# Side-chain swaps in a minibinder against a ferredoxin domain protein

The target was a (2Fe-2S) ferredoxin domain-containing protein from Actinomycetes.

Target sequence: MTPVPIRYGARPCSLVVCRGCCCGDARKNPGTDHAGQLARLREAAAASGGRLAVRTSDCLGPCAQANIVVVQPSTEGRRRGGRAAWVAFTLDDEALDDILAWTAAGGPGIAPPPATLALQMIDPPKN

Starting binder sequence: SSEEELKRLFEKMKRLVKEFIKAKSDDEKAKIIRELYKLKKKFKEILAENPELGGYEELLDIYL

Computed backbone of the complex, before any changes:
């Protein structure tokens, strides 16, 4: 393999999946398979060969816009000006299709978001 | 025809985008997003069944 970048300074595109409060809550959003969605994203990360990382975080922001997934640029994406994208309303499996396709194309800074995801993007909450 | 249905679905999705922009509540926005993905799925299914209409796929990339 060509020299592997030092992992400390080279990060893959990553997903921060909100799970806490209203995100992932079957009582708030019973029509969504929340556990299945998270499992699918983790499986995609495991299959990516290190090109995608997935983690969860408690309560990332506004409950009214659940479920939230933050798409973070890779080191190269950030160098090219890409910024984290806060995607709201990730209640449909088709939204996960678009998120995964975006990350496979390189993610923020490298590829434009699919147009429907761009509609779902919100400003990060202040503070 | 399949082409007429693709055009009808695309116009409906464009109207839903306008409704999303005008929506005042997150509950309404969430409902519109779910409908958009439902129509987008239907659109893609028709394209898969009718490869000669594949040129319509660019409309999704540009507008949706």
């Amino acid at each position: 393999m060509t020299p592997v970048p030092i992992r400390y300074g080279a990060r893959p595109c990553s997903l921060v999946v909100c799970r806490g409060c209203c995100c992932g809550d079957a009582r708030k959003n019973p029509g969504t398979d929340h556990a299945g969605q998270l499992a699918r994203l983790r499986e995609a990360a495991a299959a990516s060969g290190g090109r995608l990382a997935v983690r969860t975080s408690d309560c990332l922001g506004p409950c009214a816009q659940a479920n939230i997934v933050v798409v973070q640029p890779s080191t190269e994406g950030r160098r090219r000006g890409g910024r984290a994208a806060w995607v709201a309303f990730t209640l449909d499996d088709e939204a996960l299709d678009d998120i995964l396709a975006w990350t496979a194309a390189g993610g923020p800074g490298i590829a434009p978001p699919p147009a429907t995801l761009a509609l779902q993007m919100i400003d990060p909450p202040k503070n | 025809s399949s082409e007429e249905e693709l055009k009808r679905l695309f116009e409906k999705m464009k109207r839903l985008v306008k409704e999303f922009i005008k929506a005042k509540s997150d509950d309404e926005k969430a409902k519109i997003i779910r409908e958009l993905y439902k129509l987008k799925k239907k659109f893609k299914e028709i394209l898969a069944e009718n490869p000669e209409l594949g040129g319509y796929e660019e409309l999704l990339d540009i507008y949706l």

All structures and binding outcomes were predictions drawn from modeled interfaces, not measurements.

## Round 1: p.Tyr37Phe

The swap p.Tyr37Phe, in binder helix 2, ranked far lower than the starting design, which remained the template. Tyr37 had packed against target Asp92, Glu94, Ala95, Thr116 and Gln120, and hydrogen-bonded to Gln120. The variant could not be placed reliably on the target, suggesting that this largely polar patch needed a polar group such as the lost hydroxyl.

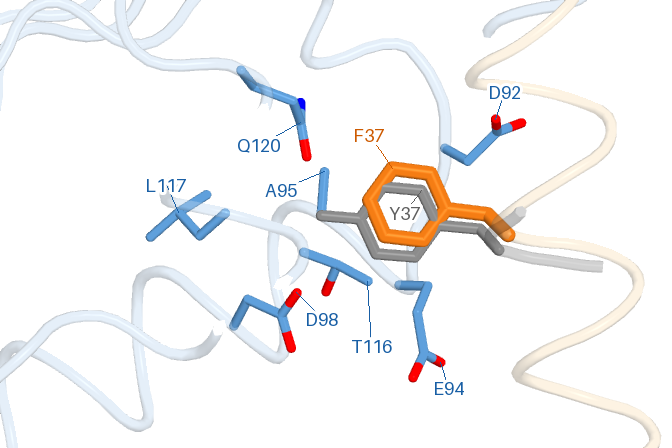
The p.Tyr37Phe swap, with the old side chain gray, the new one orange and target residues, including Asp92, Glu94 and Gln120, blue. In every panel, a dashed line is a polar contact in that particular model; a bond that most other predictions lack is treated as absent in the text.

## Round 2: p.Leu36Tyr

One position earlier, p.Leu36Tyr was predicted to impair binding. Leu36 had only grazed target Leu119, and with tyrosine the binding mode became uncertain. The larger ring may have been hard to accommodate at this edge of the interface.

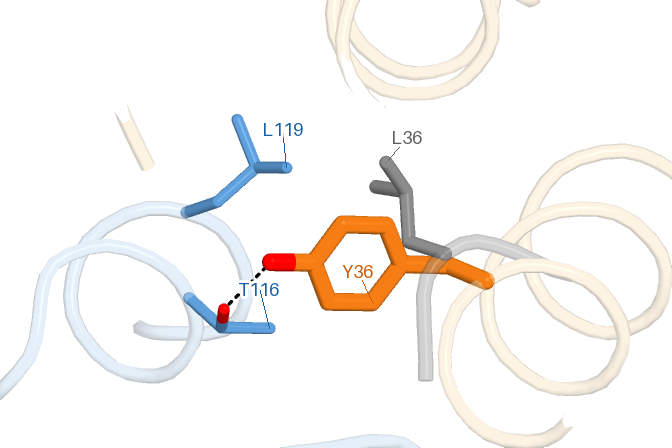
The p.Leu36Tyr swap beside target Thr116 and Leu119.

## Round 3: p.Leu36Ile

With p.Leu36Ile, the design ranked about level with the template, which was retained. Isoleucine brushed target Thr116 as well as Leu119, but both contacts were marginal, consistent with an exchange between similarly sized aliphatic residues.

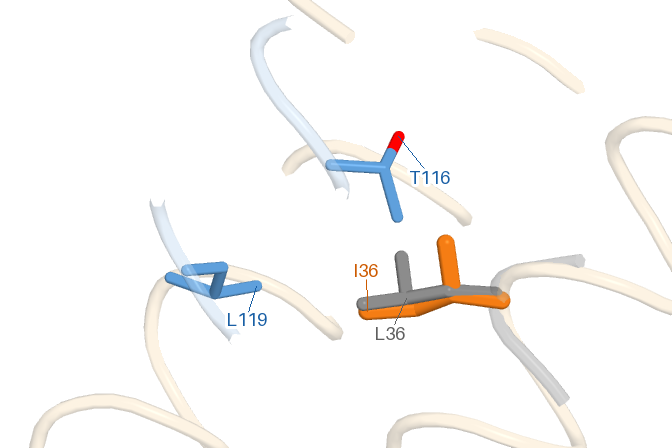
The p.Leu36Ile swap beside target Thr116 and Leu119.

## Round 4: p.Tyr37Thr

The calculation strongly disfavored p.Tyr37Thr. No dependable complex emerged. Threonine kept a hydroxyl but was probably too short to span the target surface from Asp92 to Gln120 as tyrosine had.

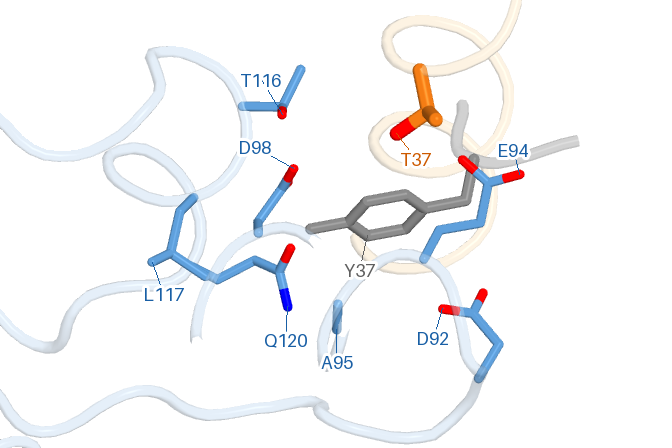
The p.Tyr37Thr swap near target Asp92, Glu94, Thr116 and Gln120.

## Round 5: p.Arg34Tyr

Also in helix 2, p.Arg34Tyr came out far behind in the prediction. Arg34 had lain against target Asp92 and formed a salt bridge with it. The variant's placement was uncertain, plausibly because a neutral ring could not replace that charge pair.

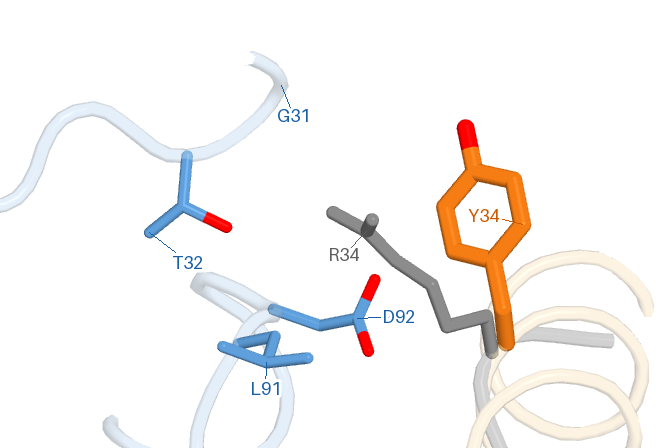
The p.Arg34Tyr variant laid onto the earlier design's pose, with target Gly31, Thr32, Leu91 and Asp92.

## Round 6: p.Leu64Phe

At the binder's C-terminus, p.Leu64Phe ranked higher and became the template. Leu64 had made backbone hydrogen bonds with target Ala115 and Thr116. Phe64 kept only those with Thr116, while binder Arg34 gained packing against target Leu91. The ring had no clear contact of its own, so any benefit may have been indirect.

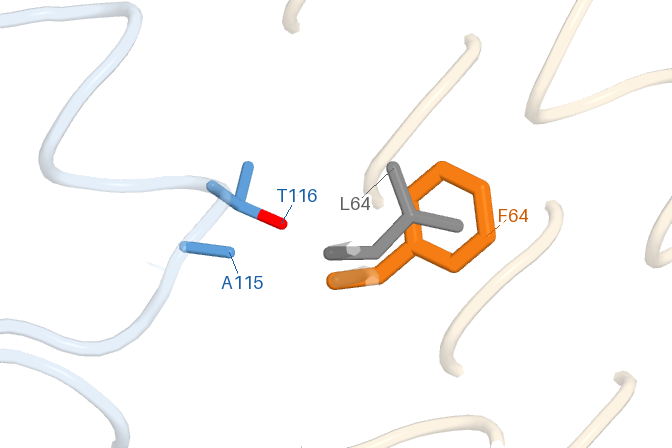
The p.Leu64Phe swap beside target Ala115 and Thr116.

## Round 7: p.Tyr37Arg

The swap p.Tyr37Arg was predicted to improve binding and was carried forward. Arginine preserved the hydrogen bond to target Gln120 and most of tyrosine's packing, adding salt bridges to Glu94 and Asp98 and a hydrogen bond to the Glu94 backbone. A long, positive side chain apparently suited this acidic target helix.

Nearby, binder Lys41 lost its contacts with target Glu94, whereas binder Lys40 and Lys44 engaged that residue. Binder Arg34 stopped packing against target Asp92.

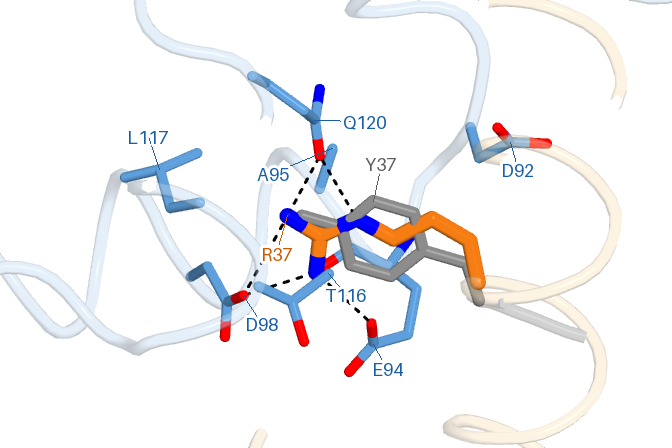
The p.Tyr37Arg swap near target Asp92, Glu94, Asp98 and Gln120.

## Round 8: p.Lys18Glu

In helix 1, p.Lys18Glu left the prediction essentially unchanged and was not adopted. Neither residue contacted the target consistently, which probably explained why the charge reversal was tolerated.

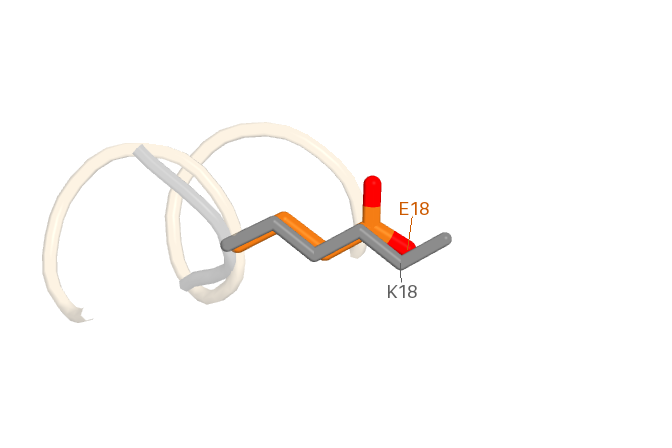
The p.Lys18Glu swap, with no target residue close enough to draw.

## Round 9: p.Val17Tyr

The neighboring swap, p.Val17Tyr, ranked far lower than the template. Like valine, tyrosine rested against target Leu119. Binder Ile33 now also met Leu119, but binder Phe20 lost contact with target Phe89. The extra bulk may have shifted how these hydrophobic surfaces fitted together.

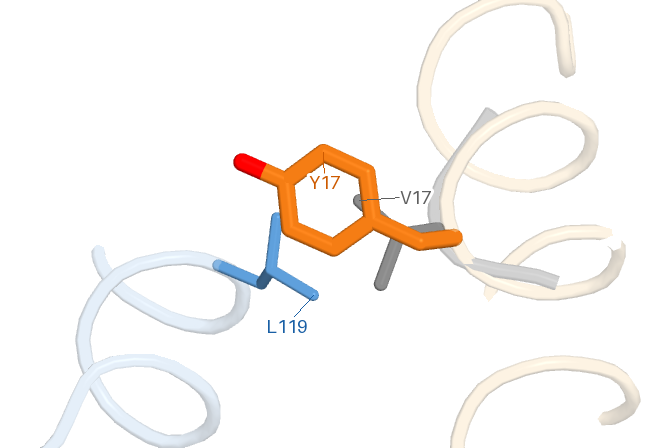
The p.Val17Tyr swap beside target Leu119.

## Round 10: p.Lys40Leu

In helix 2, p.Lys40Leu was predicted to impair binding severely. Lys40 had packed against target Glu94 and formed a salt bridge with Asp98. The variant gave no reliable binding mode, probably because leucine offered these carboxylates no complementary charge.

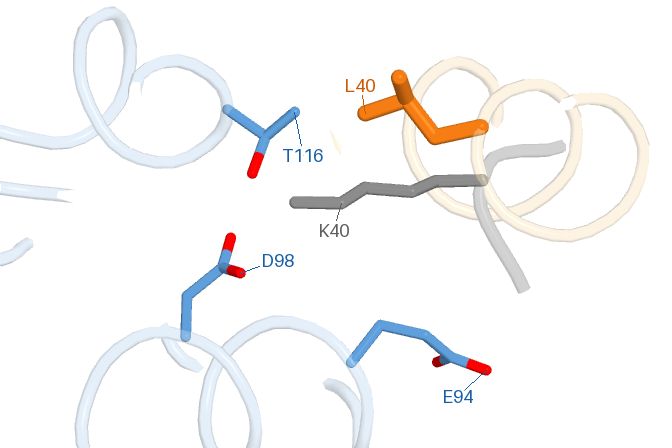
The p.Lys40Leu swap near target Glu94, Asp98 and Thr116.

## Round 11: p.Ala30Lys

The calculation favored p.Ala30Lys, early in helix 2, and the swap joined the template. Alanine had touched only target Phe89, whereas lysine also reached Leu91 and hydrogen-bonded to Asn29. Its methylene chain seemed to cover the hydrophobic patch while its amine found a polar partner. Binder Arg34 regained packing with target Asp92, although binder Phe20 and Arg37 lost packing with target Phe89 and Asp98, respectively.

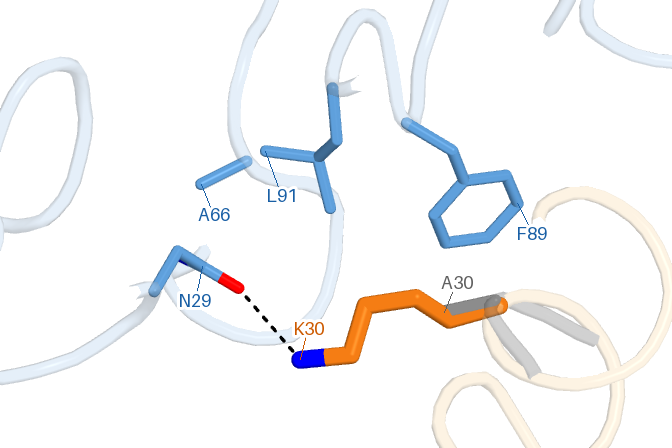
The p.Ala30Lys swap near target Asn29, Ala66, Phe89 and Leu91.

## Round 12: p.Arg37Gln

The design carrying p.Arg37Gln fell far behind the template in the prediction. Glutamine retained the hydrogen bond to target Gln120 but lost the salt bridges to Glu94 and Asp98 and the packing against Ala95 and Thr116. That hydrogen bond alone therefore appeared insufficient.

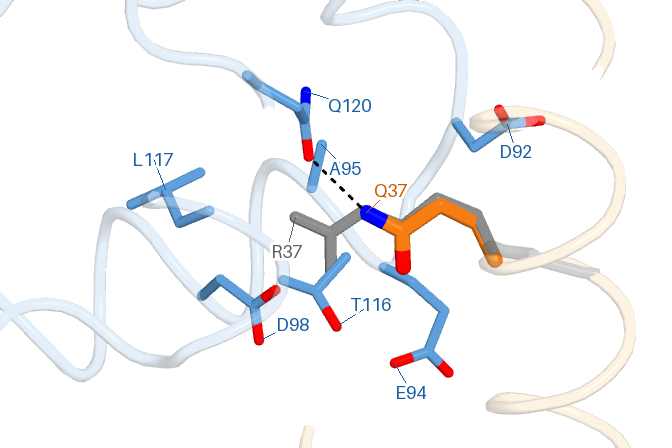
The p.Arg37Gln swap near target Glu94, Asp98, Thr116 and Gln120.

## Round 13: p.Arg37Thr

At the same position, p.Arg37Thr was heavily disfavored by the calculation. Threonine hydrogen-bonded to target Asp92 and touched Glu94, but made no salt bridges and no longer reached Asp98, Thr116 or Gln120. The losses of length and charge probably both contributed.

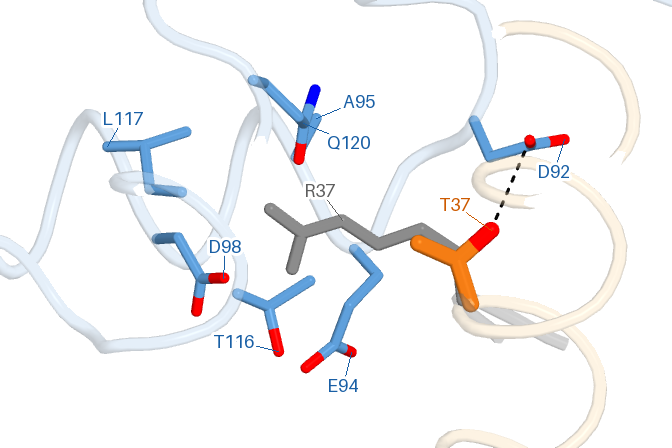
The p.Arg37Thr swap near target Asp92, Glu94, Asp98 and Gln120.

## Round 14: p.Glu49Ala

Late in helix 2, p.Glu49Ala ranked roughly even with the template and was set aside. Neither glutamate nor alanine had a persistent partner on the target.

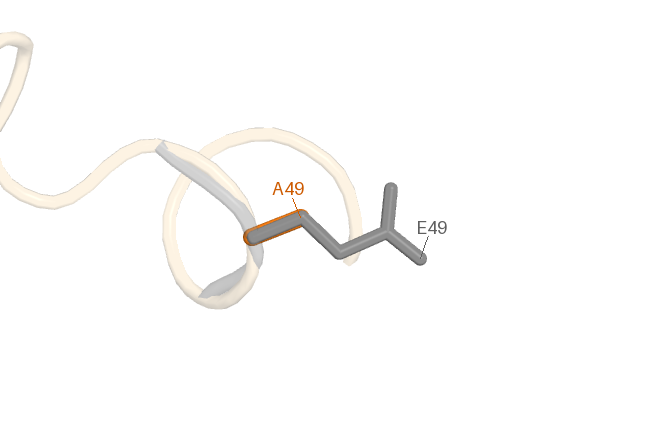
The p.Glu49Ala swap, with no target residue close enough to draw.

## Round 15: p.Lys29Leu

Near the start of helix 2, p.Lys29Leu ranked much lower. Both side chains packed against target Phe89, so the local contact did not explain the drop. Binder Asp26 and Arg34 lost packing with target Phe89 and Asp92, respectively, and binder Lys44 lost a salt bridge to target Asp97, hinting at a shift along the helix.

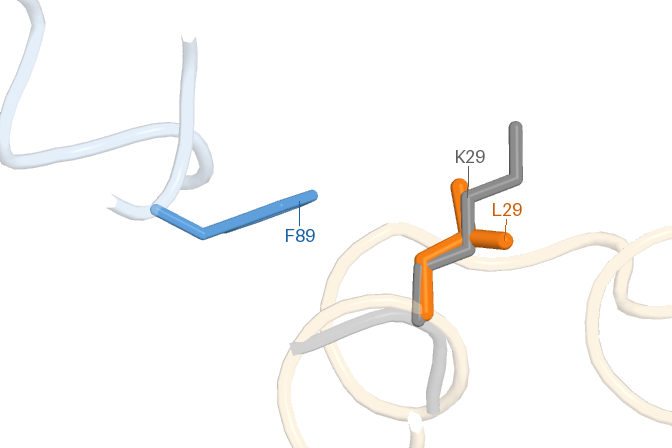
The p.Lys29Leu swap beside target Phe89.

## Round 16: p.Lys40Arg

The swap p.Lys40Arg came out behind in the prediction. Arginine reproduced lysine's packing against target Glu94 and its salt bridges to Glu94 and Asp98, but binder Lys44 no longer paired with target Asp97. The larger charged group may have disturbed the neighboring network.

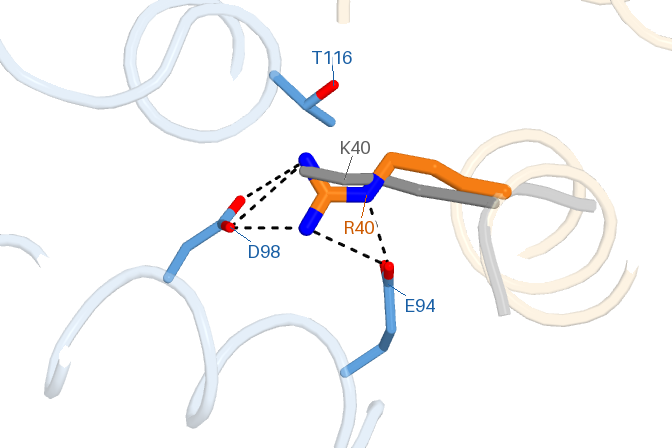
The p.Lys40Arg swap near target Glu94, Asp98 and Thr116.

## Round 17: p.Glu58Lys

In helix 3, p.Glu58Lys came out ahead in the prediction and entered the template. Neither residue touched the target steadily, so contacts did not account for the gain. Longer-range attraction to the target's acidic patch was one possible cause.

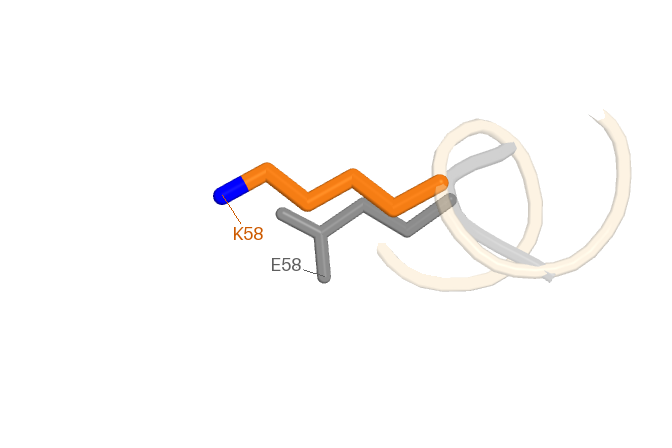
The p.Glu58Lys swap, with no target residue close enough to draw.

## Round 18: p.Lys44Asn

The helix 2 swap p.Lys44Asn was predicted to impair binding, and the template stood. Lys44 had formed salt bridges with target Glu94 and Asp97, whereas asparagine only skimmed Glu94. It presumably lacked both the reach and the charge to engage them.

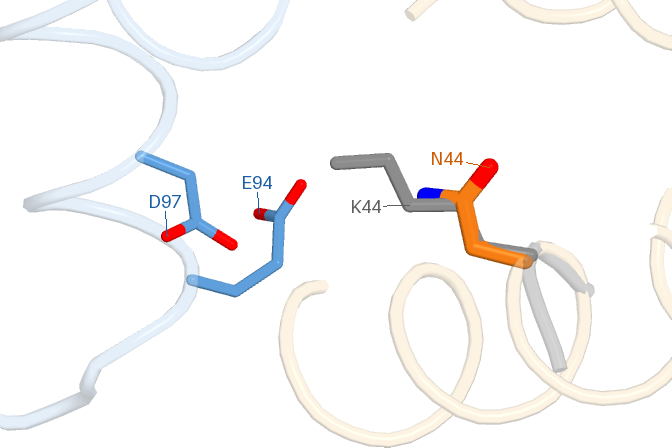
The p.Lys44Asn swap beside target Glu94 and Asp97.

## Final design and target preferences

The best design carried p.Ala30Lys + p.Tyr37Arg + p.Glu58Lys + p.Leu64Phe. It ranked far higher than the start, and its interface was predicted with confidence.

Final binder sequence: SSEEELKRLFEKMKRLVKEFIKAKSDDEKKKIIRELRKLKKKFKEILAENPELGGYEKLLDIYF

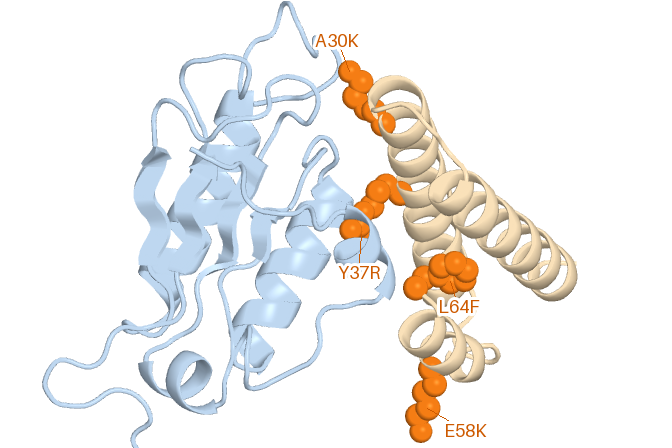
The final complex, with the target pale blue, the binder pale orange and side chains that differ from the start as orange spheres.

The predictions favored long, positive side chains along binder helix 2, facing target Asp92, Glu94, Asp97 and Asp98: arginine at positions 34 and 37, and lysine at 40 and 44. Around target Phe89, they favored lysine at binder positions 29 and 30, the latter also reaching target Leu91 and Asn29. Binder Val17 and Phe20 supplied hydrophobic cover for target Leu119, and binder Ile33 met target Phe89 and Gln120, although positions 20 and 33 were never varied. Phenylalanine was preferred at binder position 64, whose backbone bonded to target Thr116, and lysine at 58, despite its lack of steady contact.

The calculation disfavored tyrosine at binder positions 17 and 36, leucine at 29, and the neutral replacements tried at 34, 40 and 44. Even arginine ranked below lysine at 40. At position 37, phenylalanine, glutamine and threonine all fared poorly, and the predictions favored a side chain combining long reach with a polar, preferably positive, tip.